Side-chain replacements in a nanobody designed against a dehydrogenase domain

The target was D-isomer specific 2-hydroxyacid dehydrogenase catalytic domain-containing protein: MTKILANDGISNSGIAALETAGFEVLTTKVAQEQLTNFINENNIRALLVRSATKVPKEVINACPNLKLIGRGGVGMDNIDVAYAKEKGLYVINTPAASSESVAELVFAHLFSGVR

The starting nanobody (VHH) was: QVQLQESGGGLVAAGGSLRLSCAASGNISNIYMMGWYRQAPGKERELVASISRRGLLVYADSVKGRFTISRDNAKNTVYLAMASLKPEDTAVYYCAALQIIPDPRRPRRGKQSAYWGQGTQVTVSS

Computed backbone of the complex, before any changes:
Amino acid sequence: MTKILANDGISNSGIAALETAGFEVLTTKVAQEQLTNFINENNIRALLVRSATKVPKEVINACPNLKLIGRGGVGMDNIDVAYAKEKGLYVINTPAASSESVAELVFAHLFSGVR
Amino acid sequence: QVQLQESGGGLVAAGGSLRLSCAASGNISNIYMMGWYRQAPGKERELVASISRRGLLVYADSVKGRFTISRDNAKNTVYLAMASLKPEDTAVYYCAALQIIPDPRRPRRGKQSAYWGQGTQVTVSS
Repeated sequence: MTKILANDGISNSGIAALETAGFEVLTTKVAQEQLTNFINENNIRALLVRSATKVPKEVINACPNLKLIGRGGVGMDNIDVAYAKEKGLYVINTPAASSESVAELVFAHLFSGVR
Repeated sequence: QVQLQESGGGLVAAGGSLRLSCAASGNISNIYMMGWYRQAPGKERELVASISRRGLLVYADSVKGRFTISRDNAKNTVYLAMASLKPEDTAVYYCAALQIIPDPRRPRRGKQSAYWGQGTQVTVSS
């Protein structure tokens, strides 16, 4: 089952929408210095953040199985978007999306990989 | 089982247009999303466009403004209208249907199933 880490919180309706789409959602608040280890140990395929979690080049490089980074709210200053895209990751922003639309966006992008 | 029949690929000059069709048949209940993915030689398969059961449209950045996905629910068919084609659009285009079936052991989660067409070649000459 494909695992998603929502590191900066997610609504109950967001969890339900992702679970209905067949994802496992982990909501543990993982400290920044442990983020790459947690992602790799749990085989996290998608990382959902808001403003508190940083996703710089170092994190992207350390997490080879990560395929999608999602940013809730406005802005993406905490994510090295250009580098992520260069490395083949999808980067989505969900400031106006409903919980169902977030799940559909995540699913559409992750499905492009081998299944 | 879901069966997908693609049509509409071919050779076209740069700046030209093509329209791909994908008809779904078989056990088509619980199709959550249908879409188009493409694979160029030496590259990974990538999302082109998708349309969910609820009508959410998703486009790859590289095709926004040039490609339009649409659906005819009566025919269980999705279409990809491709305009202003570039040589970079050359690839095998695959139709995909993403099905989520309720799992009796996990009533809050569905079982994901993926179905792919055989692919249709689109070649854009310069």

The site centered on a target helix spanning Glu100 to Phe111, contacted by all three nanobody CDR loops and the framework. CDR3 also reached a second patch around target Glu19 to Gly22. Numbering is sequential along each chain, not by an antibody scheme. All structures and binding effects described here were computed, and none was measured. Each round altered the reference, meaning the best nanobody so far, and was compared with it.

Round 1 tested p.Gln112Ala in CDR3, where the glutamine hydrogen-bonded to the backbone of target Ala21 and packed against Gly22 and Phe107. Predicted affinity was much lower, and no reliable binding pose emerged. Alanine probably lacked the reach and polar group needed to hold this patch.

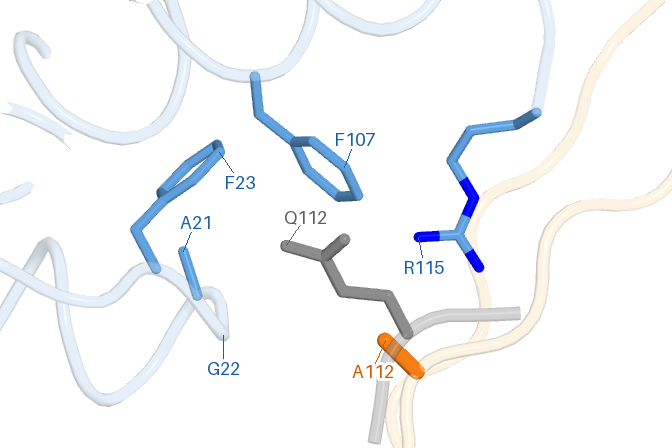
The p.Gln112Ala variant laid onto the earlier pose near target Ala21, Gly22 and Phe107, with the old side chain gray, the new one orange and target residues blue. Each close-up shows one of several predicted models, with close polar atoms joined by dashes; the discussion ignores those that don't recur across predictions.

Round 2 combined p.Arg53Ser/p.Ala114Glu. Arg53 in CDR2 had no steady target contact, while Ala114 in CDR3 rested on target Phe111. Predicted affinity was higher, and the pair entered the reference. Glu114 kept the Phe111 contact and added a salt bridge to target Arg115. Ser53 made no steady contact, but neighboring Arg54 gained a hydrogen bond to target Ser101. The new charge pair is a plausible cause, although neither replacement was tested alone.

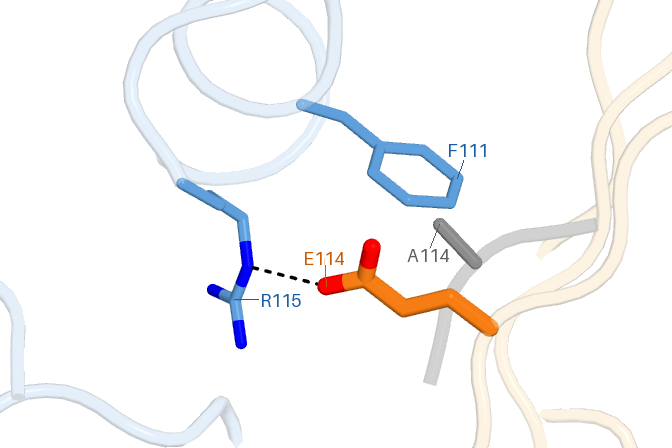
The p.Ala114Glu replacement with target Phe111 and Arg115.

In round 3, p.Ala97Lys replaced a CDR3 residue that only grazed target Phe111. Predicted affinity fell sharply, and the complex could not be modelled with confidence. The contacts do not explain this, though a long, charged side chain may fit poorly at the base of the loop.

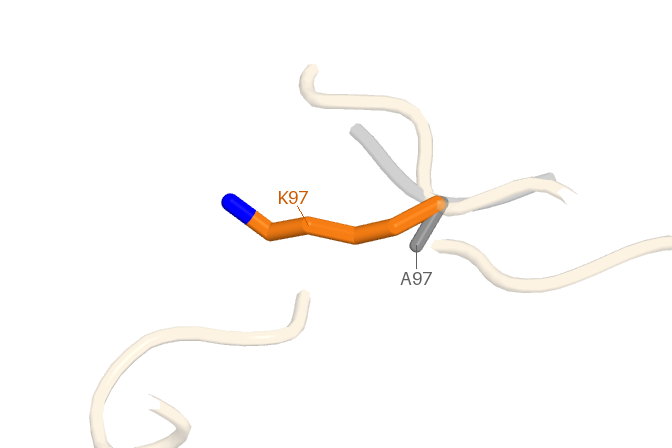
The p.Ala97Lys variant laid onto the earlier pose, with no target residue close enough to be drawn.

Round 4 introduced p.Ser52Asn in CDR2, where serine lay against target Glu104 and hydrogen-bonded to it. The result was much lower predicted affinity and no dependable pose. Asparagine can also donate hydrogen bonds, so the site may require the short reach of a hydroxyl.

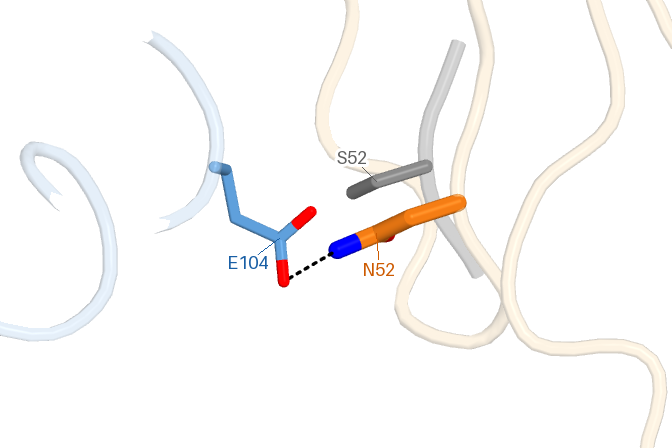
The p.Ser52Asn replacement with target Glu104.

Round 5 applied p.Leu56Tyr to a CDR2 leucine seated on target Ser101, Glu104 and Leu105. Predicted affinity was lower. Tyrosine retained Ser101 and Glu104 but lost Leu105, and nanobody Arg108 lost its hydrogen bonds with target Thr20. A rigid ring probably matched this helix surface less well than branched leucine.

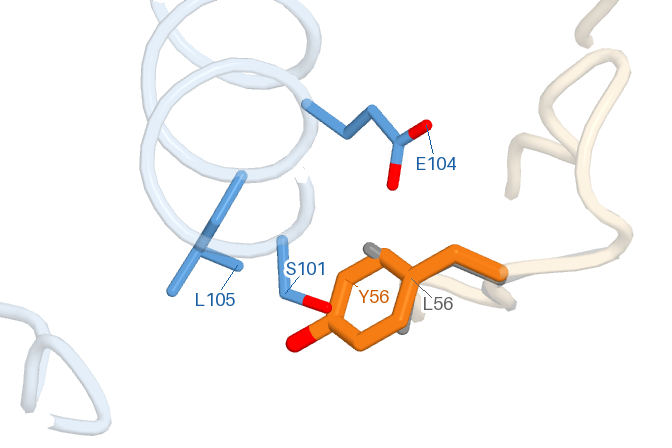
The p.Leu56Tyr replacement with target Ser101, Glu104 and Leu105.

Round 6 paired p.Ala97Lys/p.Gln112His. Ala97 lightly touched target Phe111, and Gln112 in this reference hydrogen-bonded to target Arg115. Predicted affinity was far lower, with no credible pose. Lys97 alone had done the same, so the round said little about histidine.

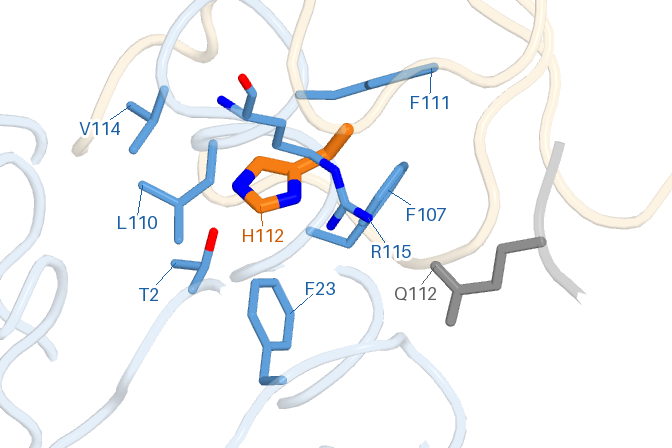
The p.Gln112His replacement, laid onto the earlier pose, near target Phe107, Phe111 and Arg115.

Round 7 tested p.Leu56Pro/p.Arg108Pro. Leu56 covered target Ser101, Glu104 and Leu105, while Arg108 in CDR3 formed a salt bridge with target Glu19 and hydrogen bonds with Thr20. Predicted affinity dropped steeply. Pro56 kept only Glu104, and Pro108 merely rested on Glu19. Nanobody Asp61 also lost its salt bridge to target Lys85, although Tyr32, Val58 and Ile100 of the nanobody gained contacts. Proline has neither a charge nor a backbone NH, so either replacement could have contributed.

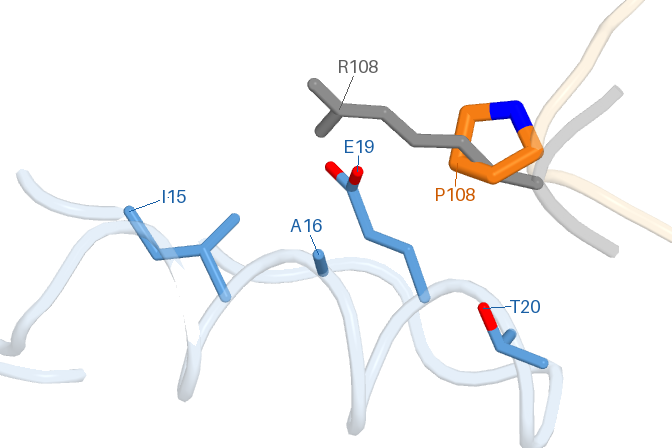
The p.Arg108Pro replacement with target Glu19 and Thr20.

Round 8 isolated p.Leu56Pro, at the leucine spanning those same three target residues. Predicted affinity was again much lower. Proline reached only Glu104, and nanobody Arg54 traded its hydrogen bond to target Ser101 for a salt bridge to Glu100. This replacement alone sufficed for a large loss, probably through reduced packing and a constrained loop, leaving the effect of Pro108 unresolved.

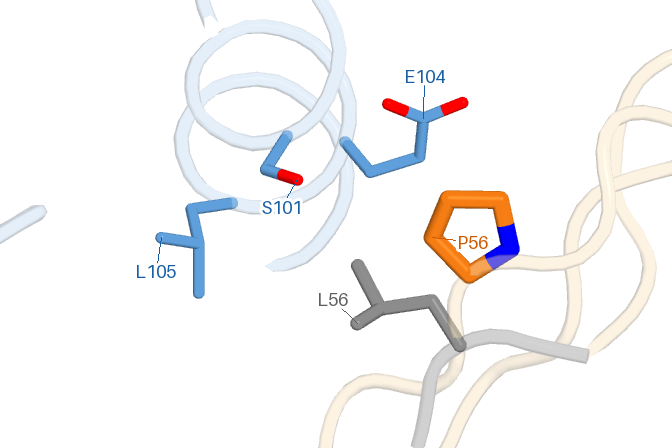
The p.Leu56Pro replacement with target Ser101, Glu104 and Leu105.

Round 9 made two CDR3 replacements, p.Arg105Glu/p.Gln112His. Arg105 had no lasting target contact, and Gln112 hydrogen-bonded to target Arg115. The variant had higher predicted affinity and became the reference. His112 hydrogen-bonded to the backbone of target Thr20 and packed against Ala21, while nanobody Arg108 gave up its backbone-to-backbone bond with Thr20. Glu105 remained without a steady contact. Histidine may have anchored the loop, but the charge reversal could also have helped this arginine-rich CDR3.

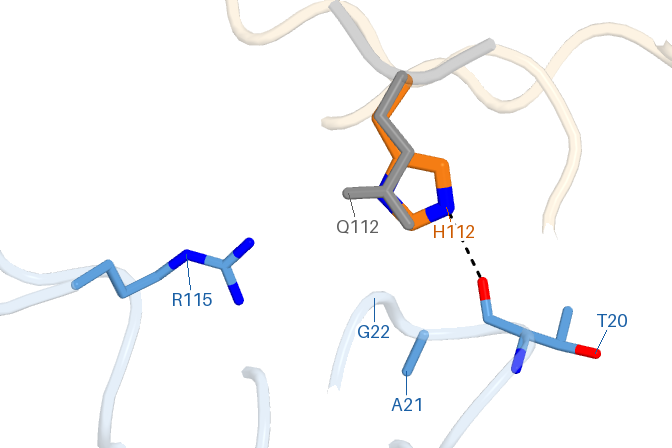
The p.Gln112His replacement with target Thr20, Ala21, Gly22 and Arg115.

Round 10 repeated p.Ala97Lys in the new reference, where alanine still only brushed target Phe111. Much lower predicted affinity followed, with no trustworthy pose. The intervening replacements had evidently not made lysine easier to accommodate.

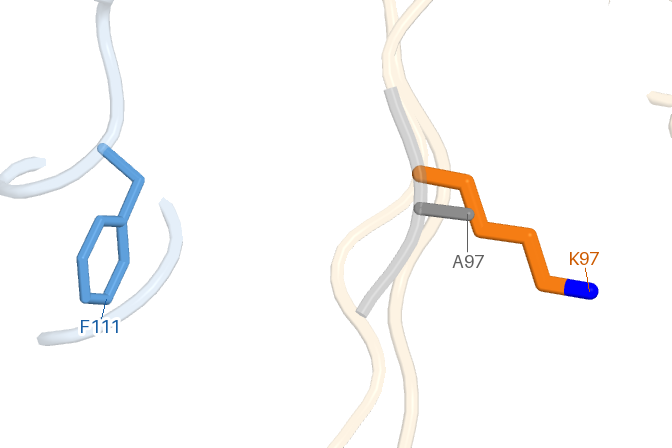
The p.Ala97Lys replacement with target Phe111.

In round 11, p.Arg54Pro removed a CDR2 arginine that packed against target Glu100 and Glu104, hydrogen-bonded to Ser101 and formed a salt bridge with Glu104. Predicted affinity was far lower, and no pose was assigned with confidence. Loss of a positive charge facing the acidic end of the helix is a likely reason, though proline may also have distorted the loop.

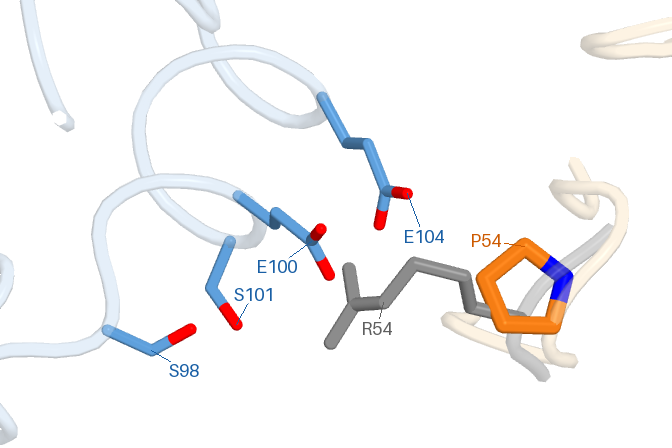
The p.Arg54Pro replacement with target Glu100, Ser101 and Glu104.

Round 12 examined p.Leu56Ser, at the contact with target Ser101, Glu104 and Leu105. Predicted affinity declined markedly. Serine scarcely reached Glu104, and framework Leu47 lost its backbone hydrogen bond to target Tyr90. A small polar residue apparently could not replace the nonpolar cover that leucine provided.

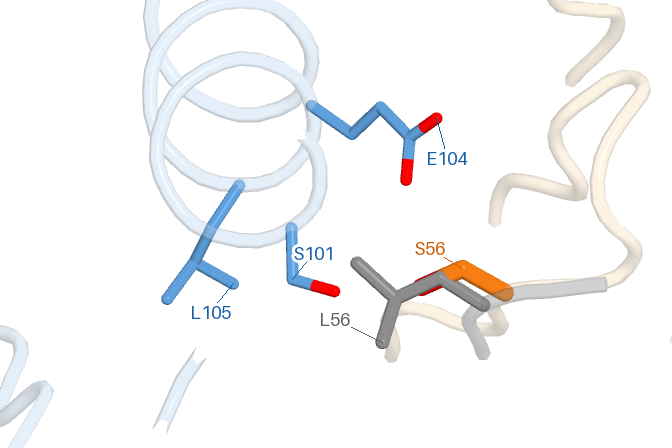
The p.Leu56Ser replacement with target Ser101, Glu104 and Leu105.

Round 13 tried p.Leu56Phe at the same three-residue contact. Predicted affinity was lower. Phenylalanine kept all three partners, and nanobody Trp116 gained a contact with target Gly113. However, framework Arg45 and Leu47 lost backbone hydrogen bonds to target Ser112 and Tyr90, respectively, and nanobody Arg54 no longer packed on target Glu104. Taken together, the position 56 variants suggest that nonpolar bulk mattered, but that a ring disturbed the wider fit.

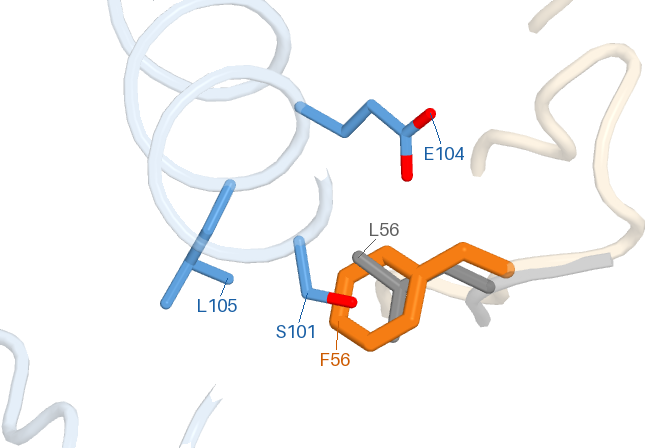
The p.Leu56Phe replacement with target Ser101, Glu104 and Leu105.

Round 14 combined p.Met33Phe/p.Arg54Asn. Met33 in CDR1 lay on target Phe107 and Ala108, and Arg54 engaged target Glu100, Ser101 and Glu104. The pair gave much lower predicted affinity. Phe33 added a contact with target Phe111, but Asn54 retained only a hydrogen bond to Glu104, and nanobody Arg109 lost contacts with target Glu19 and Phe23. The missing salt bridge, crowding at position 33, or both may have been responsible.

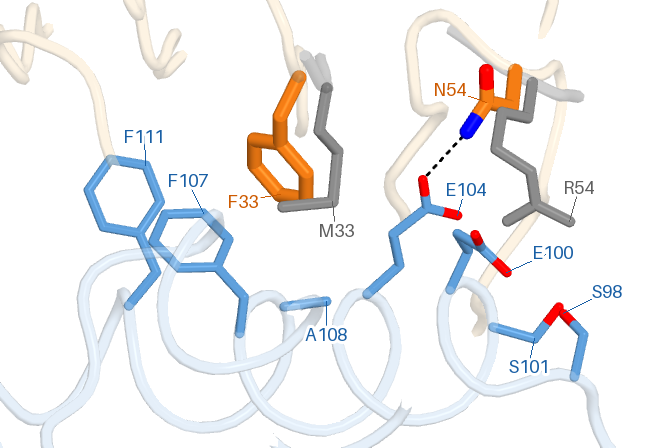
The p.Met33Phe/p.Arg54Asn replacements with target Glu100, Ser101, Glu104, Phe107, Ala108 and Phe111.

Round 15 introduced p.Leu98Gly in CDR3, where leucine packed against target Phe107. Predicted affinity fell a long way, and the pose was uncertain. Glycine probably left the aromatic ring uncovered and loosened the loop.

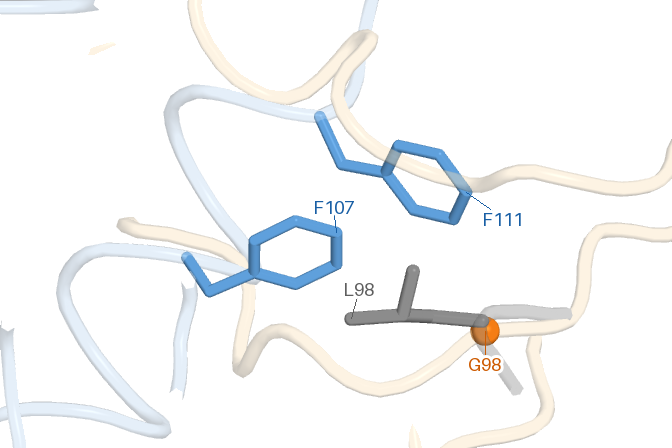
The p.Leu98Gly variant laid onto the earlier pose near target Phe107 and Phe111.

Round 16 tested p.Ser52Asp/p.His112Val. Ser52 hydrogen-bonded to target Glu104, and His112 contacted target Ala21 and bonded to the Thr20 backbone. Predicted affinity was much lower, without a reliable pose. Aspartate would be expected to repel Glu104, and valine has no side-chain hydrogen-bonding group, but their effects were not separated.

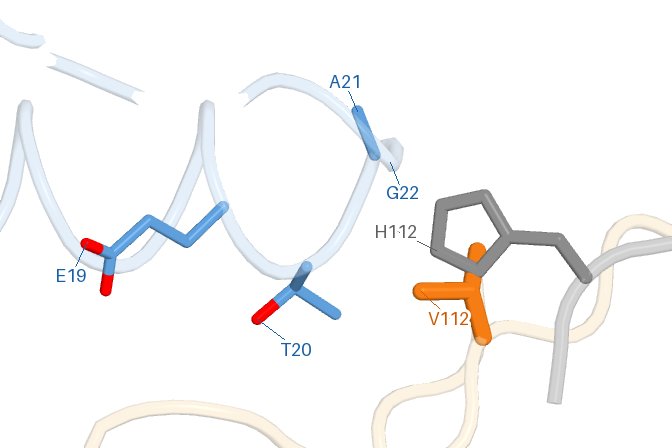
The p.His112Val replacement with target Glu19, Thr20, Ala21 and Gly22.

In round 17, p.Met33Ala shortened the CDR1 side chain lying on target Phe107 and Ala108. Predicted affinity was higher, and the replacement was carried forward. Ala33 touched only Phe107, which neighboring nanobody Tyr32 now also contacted. The smaller residue may have let CDR1 settle more closely against the helix.

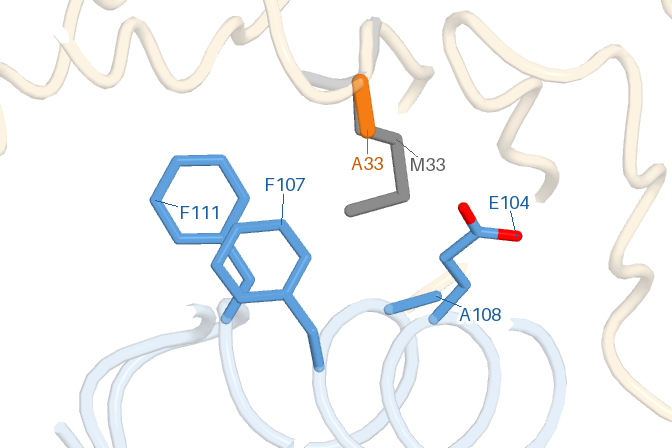
The p.Met33Ala replacement with target Glu104, Phe107, Ala108 and Phe111.

Round 18 paired p.Ala97Ile/p.Ile100Gln in CDR3. Ala97 made slight contact with target Phe111, and Ile100 rested on target Thr20. Predicted affinity was far lower, and no convincing pose was obtained. Bulk at position 97 would be consistent with the lysine results, but the polar residue at position 100 may also have contributed.

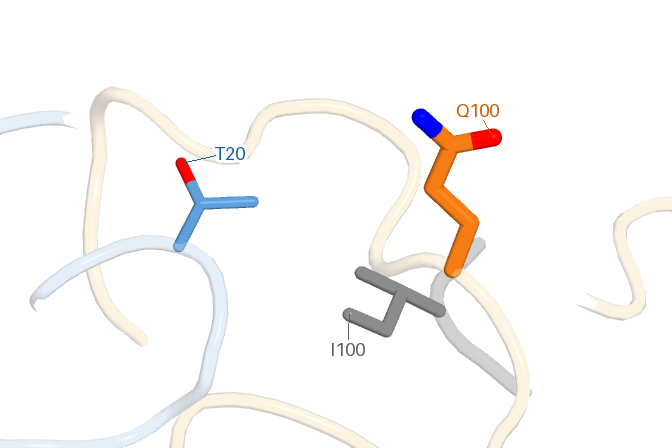
The p.Ile100Gln replacement, laid onto the earlier pose, near target Thr20.

The best design was the reference from round 17, carrying p.Met33Ala/p.Arg53Ser/p.Arg105Glu/p.Gln112His/p.Ala114Glu. Its interface was modelled with confidence, and its predicted affinity was much higher than that of the starting nanobody.

Its sequence was: QVQLQESGGGLVAAGGSLRLSCAASGNISNIYAMGWYRQAPGKERELVASISSRGLLVYADSVKGRFTISRDNAKNTVYLAMASLKPEDTAVYYCAALQIIPDPERPRRGKHSEYWGQGTQVTVSS

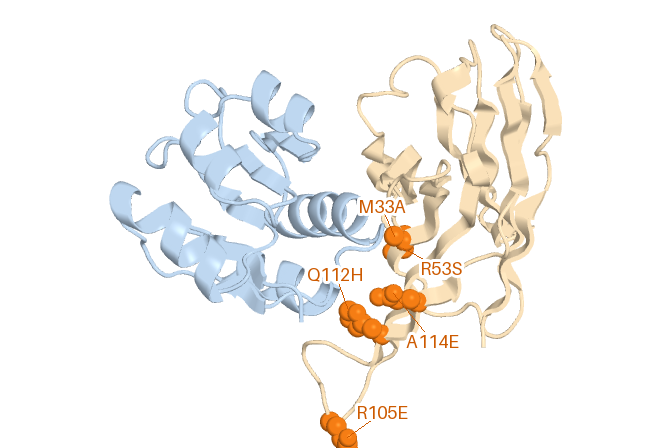
The final complex, with the target pale blue, the nanobody pale orange and side chains that differ from the start shown as orange spheres.

Overall, the predictions favored a binder that matched the changing chemistry along the main target helix. At the acidic end, around target Glu100 to Leu105, they favored a small hydroxyl at nanobody position 52, arginine at 54 and leucine at 56. At the aromatic stretch around target Phe107 and Phe111, they favored leucine at nanobody position 98 and alanine at 33 and 97. Framework Tyr37, Leu47, Asp61 and Trp116 also contributed contacts but were not varied.

The favored design further placed a hydrogen-bonding side chain at position 112, facing the target Thr20 backbone, and an acid at 114, facing target Arg115, although both arrived with a second replacement. The predictions argued against proline at 54 or 56, serine or aromatic rings at 56, asparagine at 52, lysine at 97, and stripping the side chain from 98 or 112.